# Redesigning a minibinder for a bacterial arsenate reductase family protein

Target, a bacterial arsenate reductase family protein: MDFYHYPKCGTCRKASRWLQEHSIEVKAIDIVQDPPSKNRLKDYHERSGRELKAFFNTSGQSYRQGGFKDKLATMSNAQMLEALANDGKLIKRPLLDTGERVFVGFREEDYEALR

Starting binder: GAVAELRAQLANLIRDRRTLRQELTTGQRIARATRGEKTELANDAQEAVVNAKASRPVTTRLIRETQRALRRGATGREAREVRRIIQRSWRAMP

A model of the two together, with the target as the first chain:
């Protein structure tokens, strides 16, 4: 299972601790150094059951500097995927690809399915 | 020119400071309302507070240094140097 995370992210540390406590193995991938491709993000969106807007890291510098609070309402999915693919700091983390589903952020109710 | 670009960046920094203050206030309110919860909303609010607290002092310092450089009549070279400092600082932010 691929686990996209960011070292400076408190939520990512909570998710990592939960996975370790439950002896669940993941391949940790630094979302800034090795972000998922546009095609992978499109696939992740389809398997997440979430709106593509949920993939945006709304508290980060990239979101603020890019003006996304005002822009998202008028962006197409293609435009959103392009933006996310070009900046790993813009992507909400962690992302967990379970092989079947993709979990966006850390919701323990999602992660309980891994037990 | 480089000086005009630096003035535009100063306007961006001032807008960012305002946004960060709003994010901190909103995040703190939500974090209090969701205390003890293990929900995405609670996690997002806590992350927003941490990120705003990390970013606000850096943004305030960049505004001060940029204003100082402009008041002293920065050359194009000096303006480009200050812009590089701003960009490096932005890359280091969460």
């Amino acid at each position: 299972m691929d686990f996209y995370h960011y070292p400076k992210c408190g939520t990512c540390r909570k998710a990592s601790r939960w996975l370790q406590e439950h002896s669940i193995e993941v391949k940790a991938i630094d979302i800034v150094q090795d972000p998922p491709s546009k095609n992978r993000l499109k696939d992740y969106h389809e398997r997440s059951g979430r709106e593509l807007k949920a993939f945006f890291n709304t508290s980060g510098q990239s979101y603020r500097q890019g003006g996304f609070k005002d822009k998202l309402a008028t962006m197409s999915n293609a435009q959103m995927l392009e933006a996310l693919a070009n900046d790993g700091k813009l992507i909400k983390r962690p992302l967990l690809d379970t092989g079947e589903r993709v979990f966006v952020g850390f919701r323990e109710e999602d992660y309980e399915a891994l037990r | 020119g480089a000086v005009a670009e630096l003035r535009a960046q100063l306007a961006n920094l001032i807008r960012d400071r305002r946004t960060l203050r709003q994010e901190l206030t909103t995040g703190q309110r939500i974090a209090r309302a969701t205390r003890g919860e293990k929900t995405e909303l609670a996690n997002d609010a806590q992350e927003a507070v941490v990120n705003a607290k990390a970013s606000r002092p850096v943004t305030t310092r960049l505004i001060r240094e940029t204003q100082r450089a402009l008041r002293r009549g920065a050359t194009g070279r000096e303006a480009r140097e200050v812009r590089r400092i701003i960009q490096r600082s932005w890359r280091a932010m969460p």

Every structure here is computed, and every verdict on binding is predicted from a modelled interface rather than measured.

## 1. D16P, E40R and W90Y

What do D16P, E40R and W90Y do to the starting binder?

The design ranks far lower and is dropped. It cannot be placed reliably on the target, so its contacts are unknown. Proline may disturb the first helix, and arginine reverses a charge that paired with target R50 and K92, but neither effect is isolated.

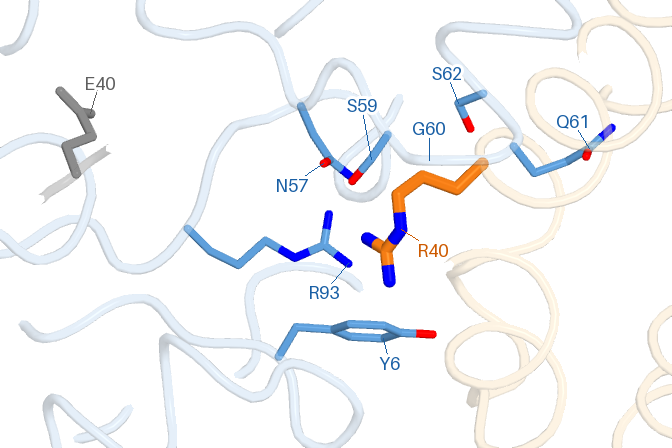
E40R is laid onto the starting pose, with the old side chain gray, the new one orange and target residues, including Y6, S59 and R93, blue. Dashes in these pictures mark polar contacts in a single prediction; the description keeps to bonds found in a majority of the models.

## 2. W90F

How does W90F fare in the binder's third helix?

It outperforms the start in silico and becomes the working design. Phenylalanine rests against target Q61 and Q65 as tryptophan did, and its backbone adds a hydrogen bond to target K89. The smaller ring may let the main chain settle more favorably.

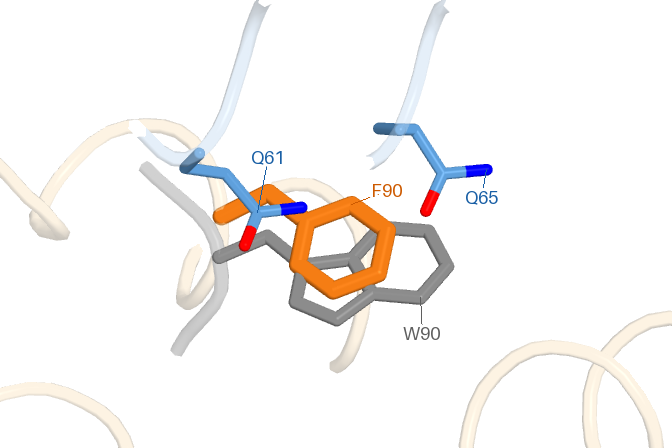
W90F is shown beside target Q61 and Q65.

## 3. D16Q, V50E and R83L

What follows from adding D16Q, V50E and R83L?

The modelled interaction gets stronger, and all three are carried forward. Binder Q16 still lies against target R64, while its longer, neutral side chain hydrogen bonds to target Q61 and Q65. In the second helix, E50 forms a salt bridge with target R13, where valine had no lasting contact. Position 83 stays off the interface.

Binder N12 also gains a hydrogen bond to target Q65, while binder E47 loses its bonds to the backbone of target G10 and T11. The new polar contacts plausibly explain the gain, though no substitution can be credited alone.

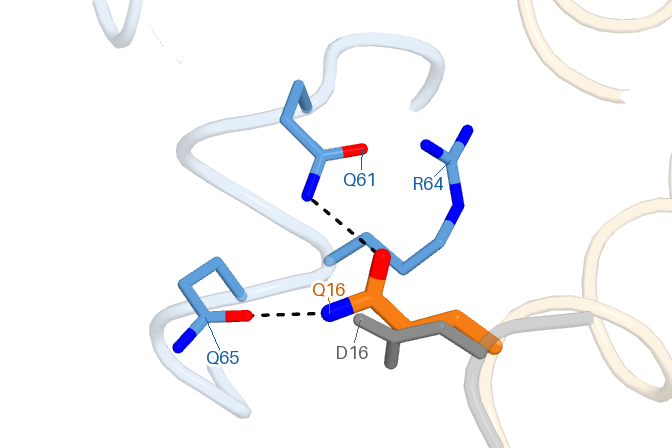
D16Q appears with target Q61, R64 and Q65.

## 4. L20F, E47Q and F90Y

Where do L20F, E47Q and F90Y leave the binder?

It is far inferior by the score, so the working design stands. Binder F20 still touches target R64, and Q47 retains the hydrogen bond to target T11. Y90, however, keeps only its contact with target Q61. Binder N12 and Q16 lose their bonds to target Q65, and Q16 leaves target R64. Tyrosine's hydroxyl or the bulkier F20 may unsettle this patch.

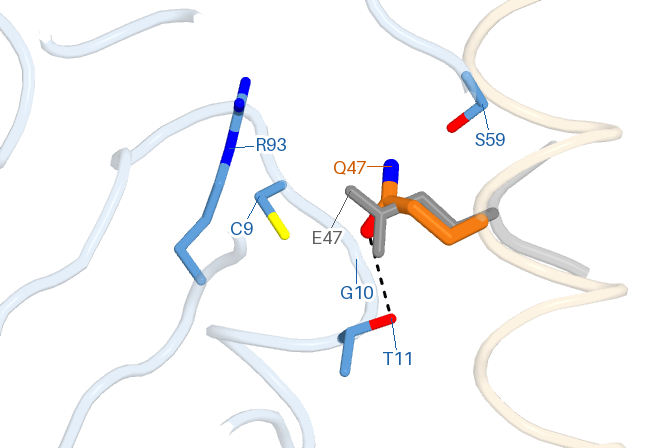
E47Q is drawn with target C9, G10, T11, S59 and R93.

## 5. K38Y, F90R and A92K

What happens with K38Y, F90R and A92K?

The design underperforms in silico and is set aside. In a binder loop, Y38 touches target F106 as well as E108. R90 hydrogen bonds to target Q65 but gives up target Q61 and K89, and binder K92 lacks alanine's backbone bond to target K8. Binder N12 also loses target Q65. These losses may outweigh the added packing.

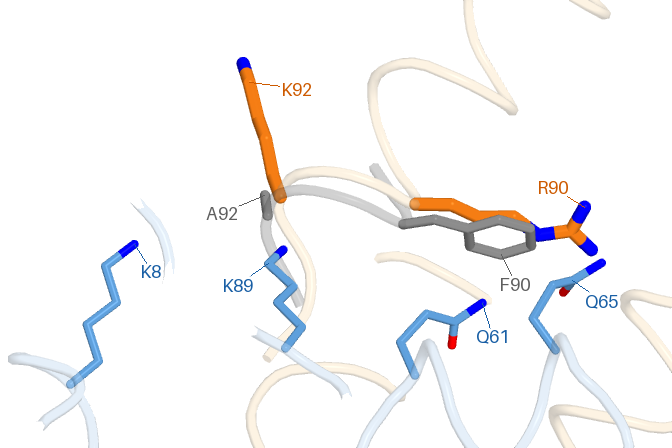
F90R and A92K are shown with target K8, Q61, Q65 and K89.

## 6. M93L

Does M93L, in the binder's tail, alter the ranking?

The design ranks about the same, and methionine stays. Leucine preserves the packing against target Q61 and the backbone hydrogen bond to target K89. Either hydrophobic side chain seems able to serve here.

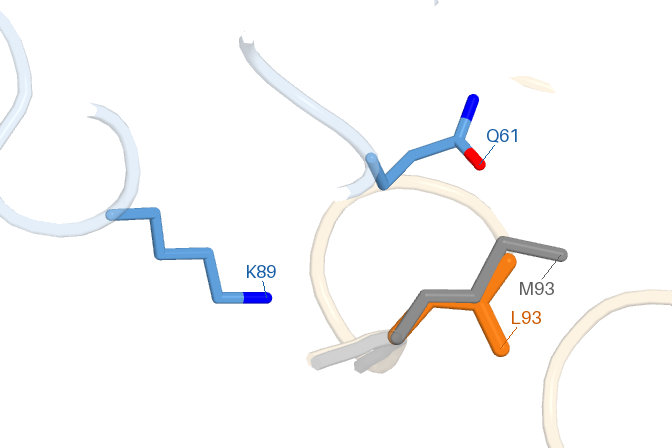
M93L appears beside target Q61 and K89.

## 7. N12G, Q16N and L20Q

How does the binder respond to N12G, Q16N and L20Q in its first helix?

The modelled interaction gets much weaker, and none is kept. Glycine has no side chain to bond with target Q65. The shorter N16 holds target R64 and Q65 but no longer bonds to Q61, while binder Q20 still lies against target R64. Binder F90 loses its backbone bond to target K89. Lost hydrogen bonds and glycine's low helix propensity could both contribute.

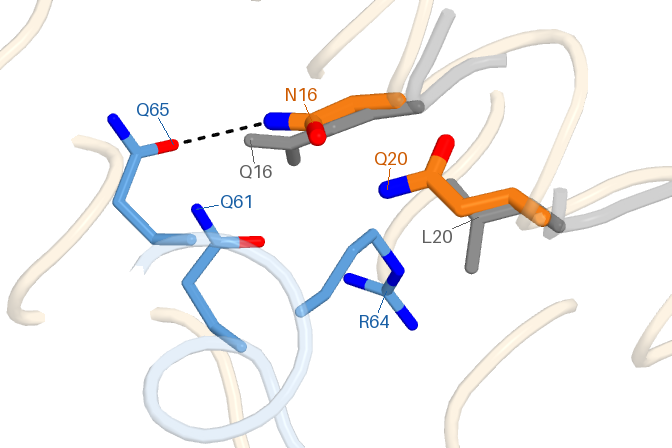
Q16N and L20Q are drawn with target Q61, R64 and Q65.

## 8. E23A, E40I and D44S

What is the effect of E23A, E40I and D44S?

The design ranks far lower and is discarded. Binder A23 loses the salt bridge to target R64. I40 still touches target R107 but cannot pair with target R50 and K92, and S44 offers target K92 a hydrogen bond in place of a salt bridge. Although binder K38 gains a salt bridge to target E108, the result suggests that these basic target residues favor acidic partners.

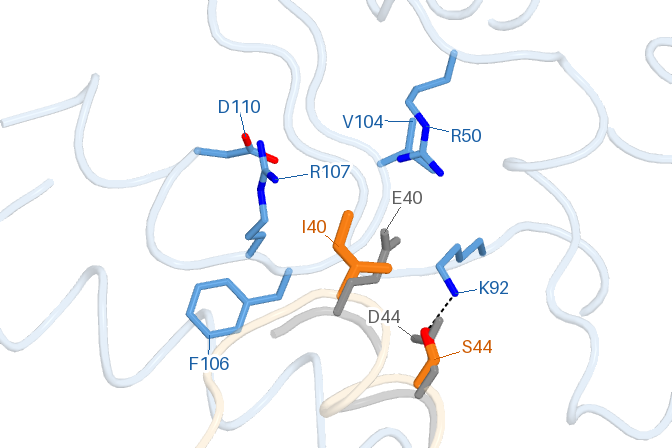
E40I and D44S are shown among target residues including R50, K92 and R107.

## 9. E47Q

What does E47Q do on its own?

The design is about level by the score, and glutamate remains. Binder Q47 keeps the hydrogen bond to target T11 and adds bonds to the backbone of target G10 and T11. The charge appears dispensable, which points to L20F, F90Y or the combination as the problem in design 4.

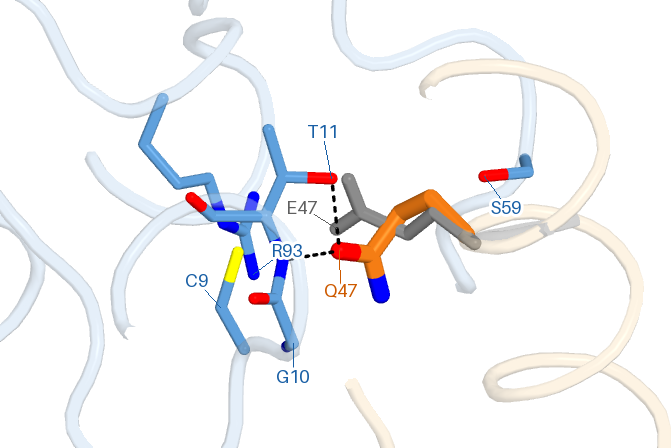
E47Q appears with target C9, G10, T11, S59 and R93.

## 10. A11R, V58A and I85T

How do A11R, V58A and I85T, one in each binder helix, fare together?

The result is superior by the score and becomes the working design. None of these positions has a lasting contact with the target before or after, so the contacts do not explain the gain.

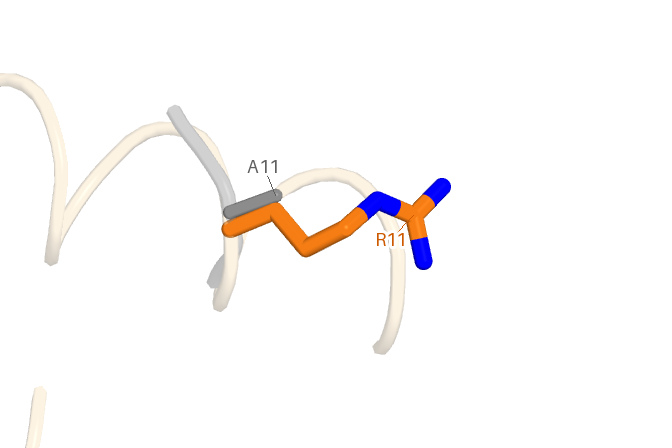
A11R is shown with no target residue near enough to draw.

## 11. E40D, A92W and M93L

What comes of E40D, A92W and M93L?

The design underperforms by a wide margin in silico and is dropped. Binder D40 forms salt bridges with target R50 and R107 but loses target K92. Binder W92 and L93 preserve the earlier contacts. Since M93L alone made little difference, the shorter acid or the bulky tryptophan is the likelier cause.

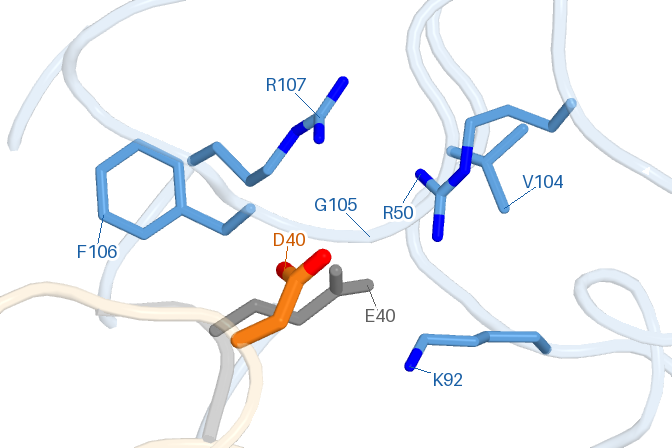
E40D is drawn with target residues including R50, K92 and R107.

## 12. F90T

What if the only substitution is F90T?

The modelled interaction gets weaker, so phenylalanine stays. Threonine touches target Q61 but loses target Q65 and K89. Binder N12 and Q16 also lose their hydrogen bonds to target Q65, as does binder A92 to target K8. The phenyl ring may hold target Q65 where the binder's first helix can reach it.

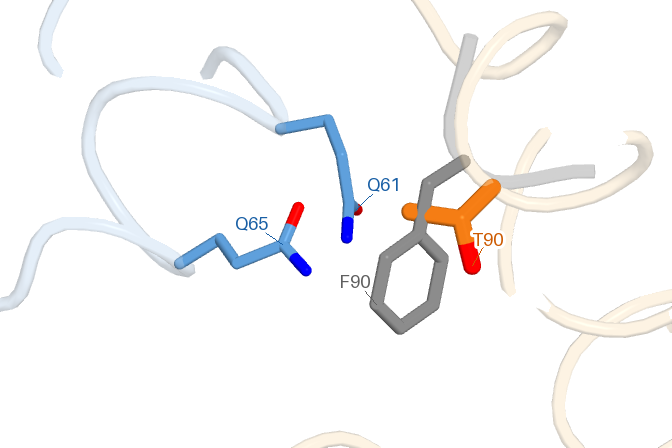
F90T appears beside target Q61 and Q65.

## 13. Q16E, E40S and A48N

Where does a design with Q16E, E40S and A48N rank?

It ranks far lower and is not kept. Binder E16 gains a salt bridge to target R64 but loses its bond to target Q61, and N48 adds a hydrogen bond to target S59. S40 bonds to target R107 without glutamate's salt bridges to target R50 and K92, while binder N43 loses the backbone of target F106. The missing acid at position 40 is a plausible cost.

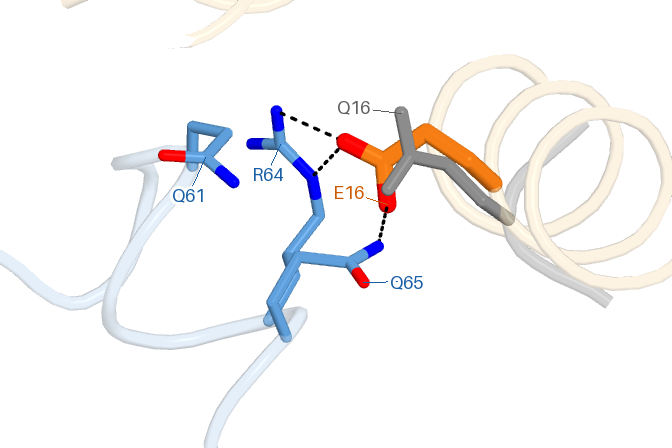
Q16E is shown with target Q61, R64 and Q65.

## 14. Q16N, E50H and A58V

How do Q16N, E50H and A58V compare with the working design?

The combination is inferior by the score and is set aside. Binder N16 touches target R64 but bonds to neither target Q61 nor Q65. H50 merely grazes target K8, whereas glutamate paired with target R13 and bonded to the backbone of target G10. The restored V58 stays off the interface. The polar losses offer an explanation, though the reversion may matter too.

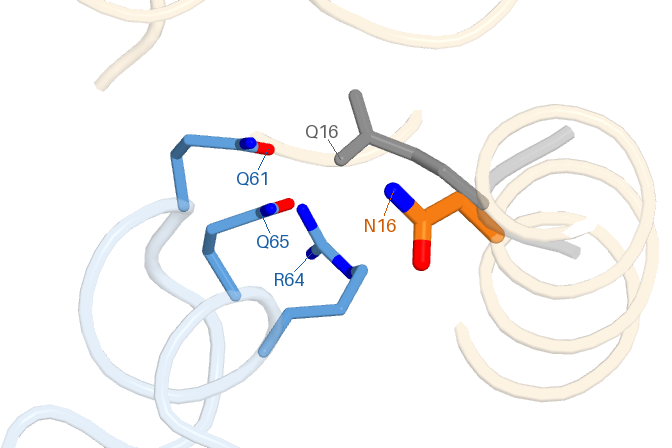
Q16N is drawn with target Q61, R64 and Q65.

## 15. Q16M, E47D and F90G

What do Q16M, E47D and F90G bring?

The design underperforms in silico, and none is carried forward. Binder M16 leans on target Q61 without glutamine's hydrogen bonds, and G90 only brushes target Q61 and K89. Binder N12 loses target Q65. Because D47 still bonds to target T11, the cost more likely arises around the target's glutamines.

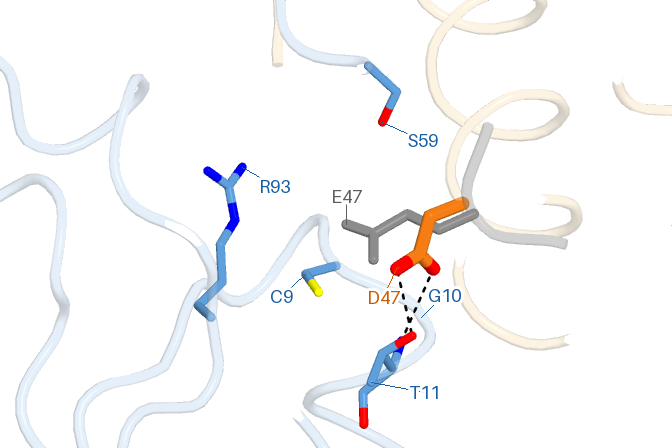
E47D appears with target C9, G10, T11, S59 and R93.

## 16. N12H, Q46K and E50D

Do N12H, Q46K and E50D shift the prediction?

The modelled interaction gets weaker, leaving the working design in place. Binder H12 scarcely reaches target Q65, and binder Q16 loses its bond there too. K46 gives up the hydrogen bond to target K14, perhaps through repulsion between like charges. D50 keeps its charge but loses target G10 and R13, suggesting that glutamate's length matters.

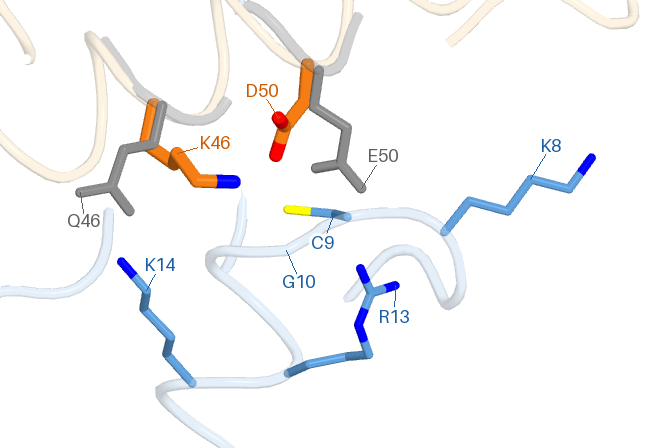
E50D and Q46K are shown with target residues including G10, R13 and K14.

## 17. Q16R, E47D and F90L

What results from Q16R, E47D and F90L?

The design is far inferior by the score and is discarded. Binder R16 bonds to target Q61 and Q65, but both it and binder L20 lose contact with target R64, possibly because the arginines repel. L90 trades the ring's contacts for a backbone bond to target Q61, while D47 holds target T11. Binder N12 and N43 lose their bonds to target Q65 and F106, respectively, and new contacts elsewhere apparently do not compensate.

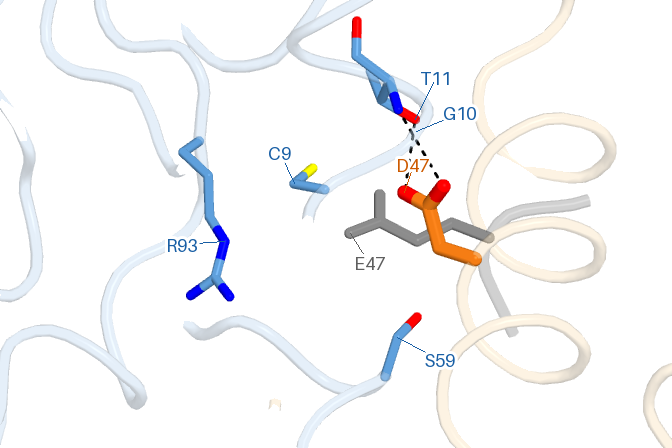
E47D is drawn with target C9, G10, T11, S59 and R93.

## 18. N12L, T19Y and M93E

How does the binder fare with N12L, T19Y and M93E?

It ranks far lower, and the substitutions are dropped. Binder L12 cannot make asparagine's hydrogen bond to target Q65, while Y19 touches target K69 as well as R64. E93 keeps methionine's contacts and adds a salt bridge to target R64, but binder E23 loses its own, and binder Q16 loses its bond to target Q61. The new acid may draw that arginine from its former partner.

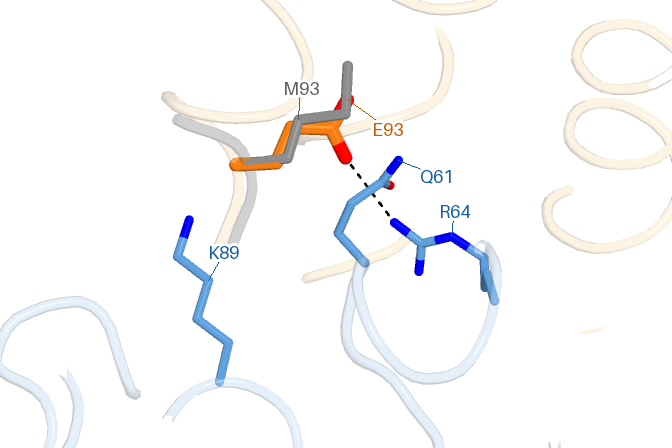
M93E appears with target Q61, R64 and K89.

## What does this target want from a binder?

Design 10 is the best overall and ranks far higher than the start. It carries A11R, D16Q, V50E, V58A, R83L, I85T and W90F, and its interface is predicted with confidence.

Final binder: GAVAELRAQLRNLIRQRRTLRQELTTGQRIARATRGEKTELANDAQEAVENAKASRPATTRLIRETQRALRRGATGREAREVLRTIQRSFRAMP

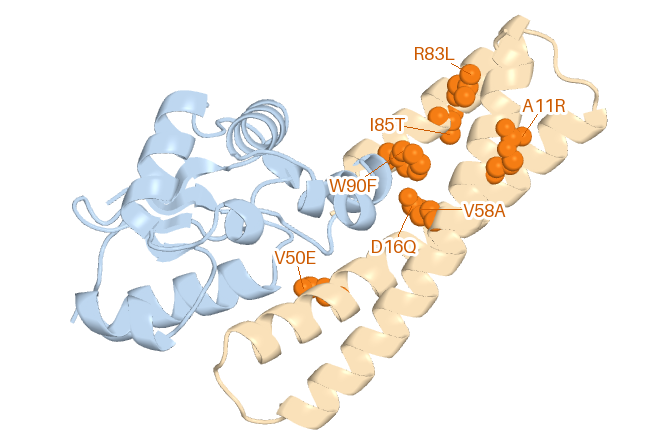
The whole final complex shows the target in pale blue, the binder in pale orange and the side chains that differ from the start as orange spheres.

Around target Q61, R64 and Q65, the predictions favor phenylalanine at binder position 90, which outranks both tryptophan and threonine in single substitutions. Grouped substitutions also support the hydrogen-bonding amides of binder N12 and Q16, with T19 and L20 resting against target R64.

The predictions also favor acids that reach the target's basic residues: binder E23 for target R64, E40 for target R50 and K92, D44 for target K92, and E50 for target R13. Neutral binder N43 and Q46 partner target K14, and binder N51 bonds to target S59. Binder position 47 accepts glutamate or glutamine, and position 93 methionine or leucine.

Judging mostly from combined substitutions, the predictions favor a binder that avoids shortening or removing the acids at 40 and 50, replacing the amides at 12 and 16, losing the plain phenyl ring at 90, or placing positive charge opposite the target's lysines and arginines.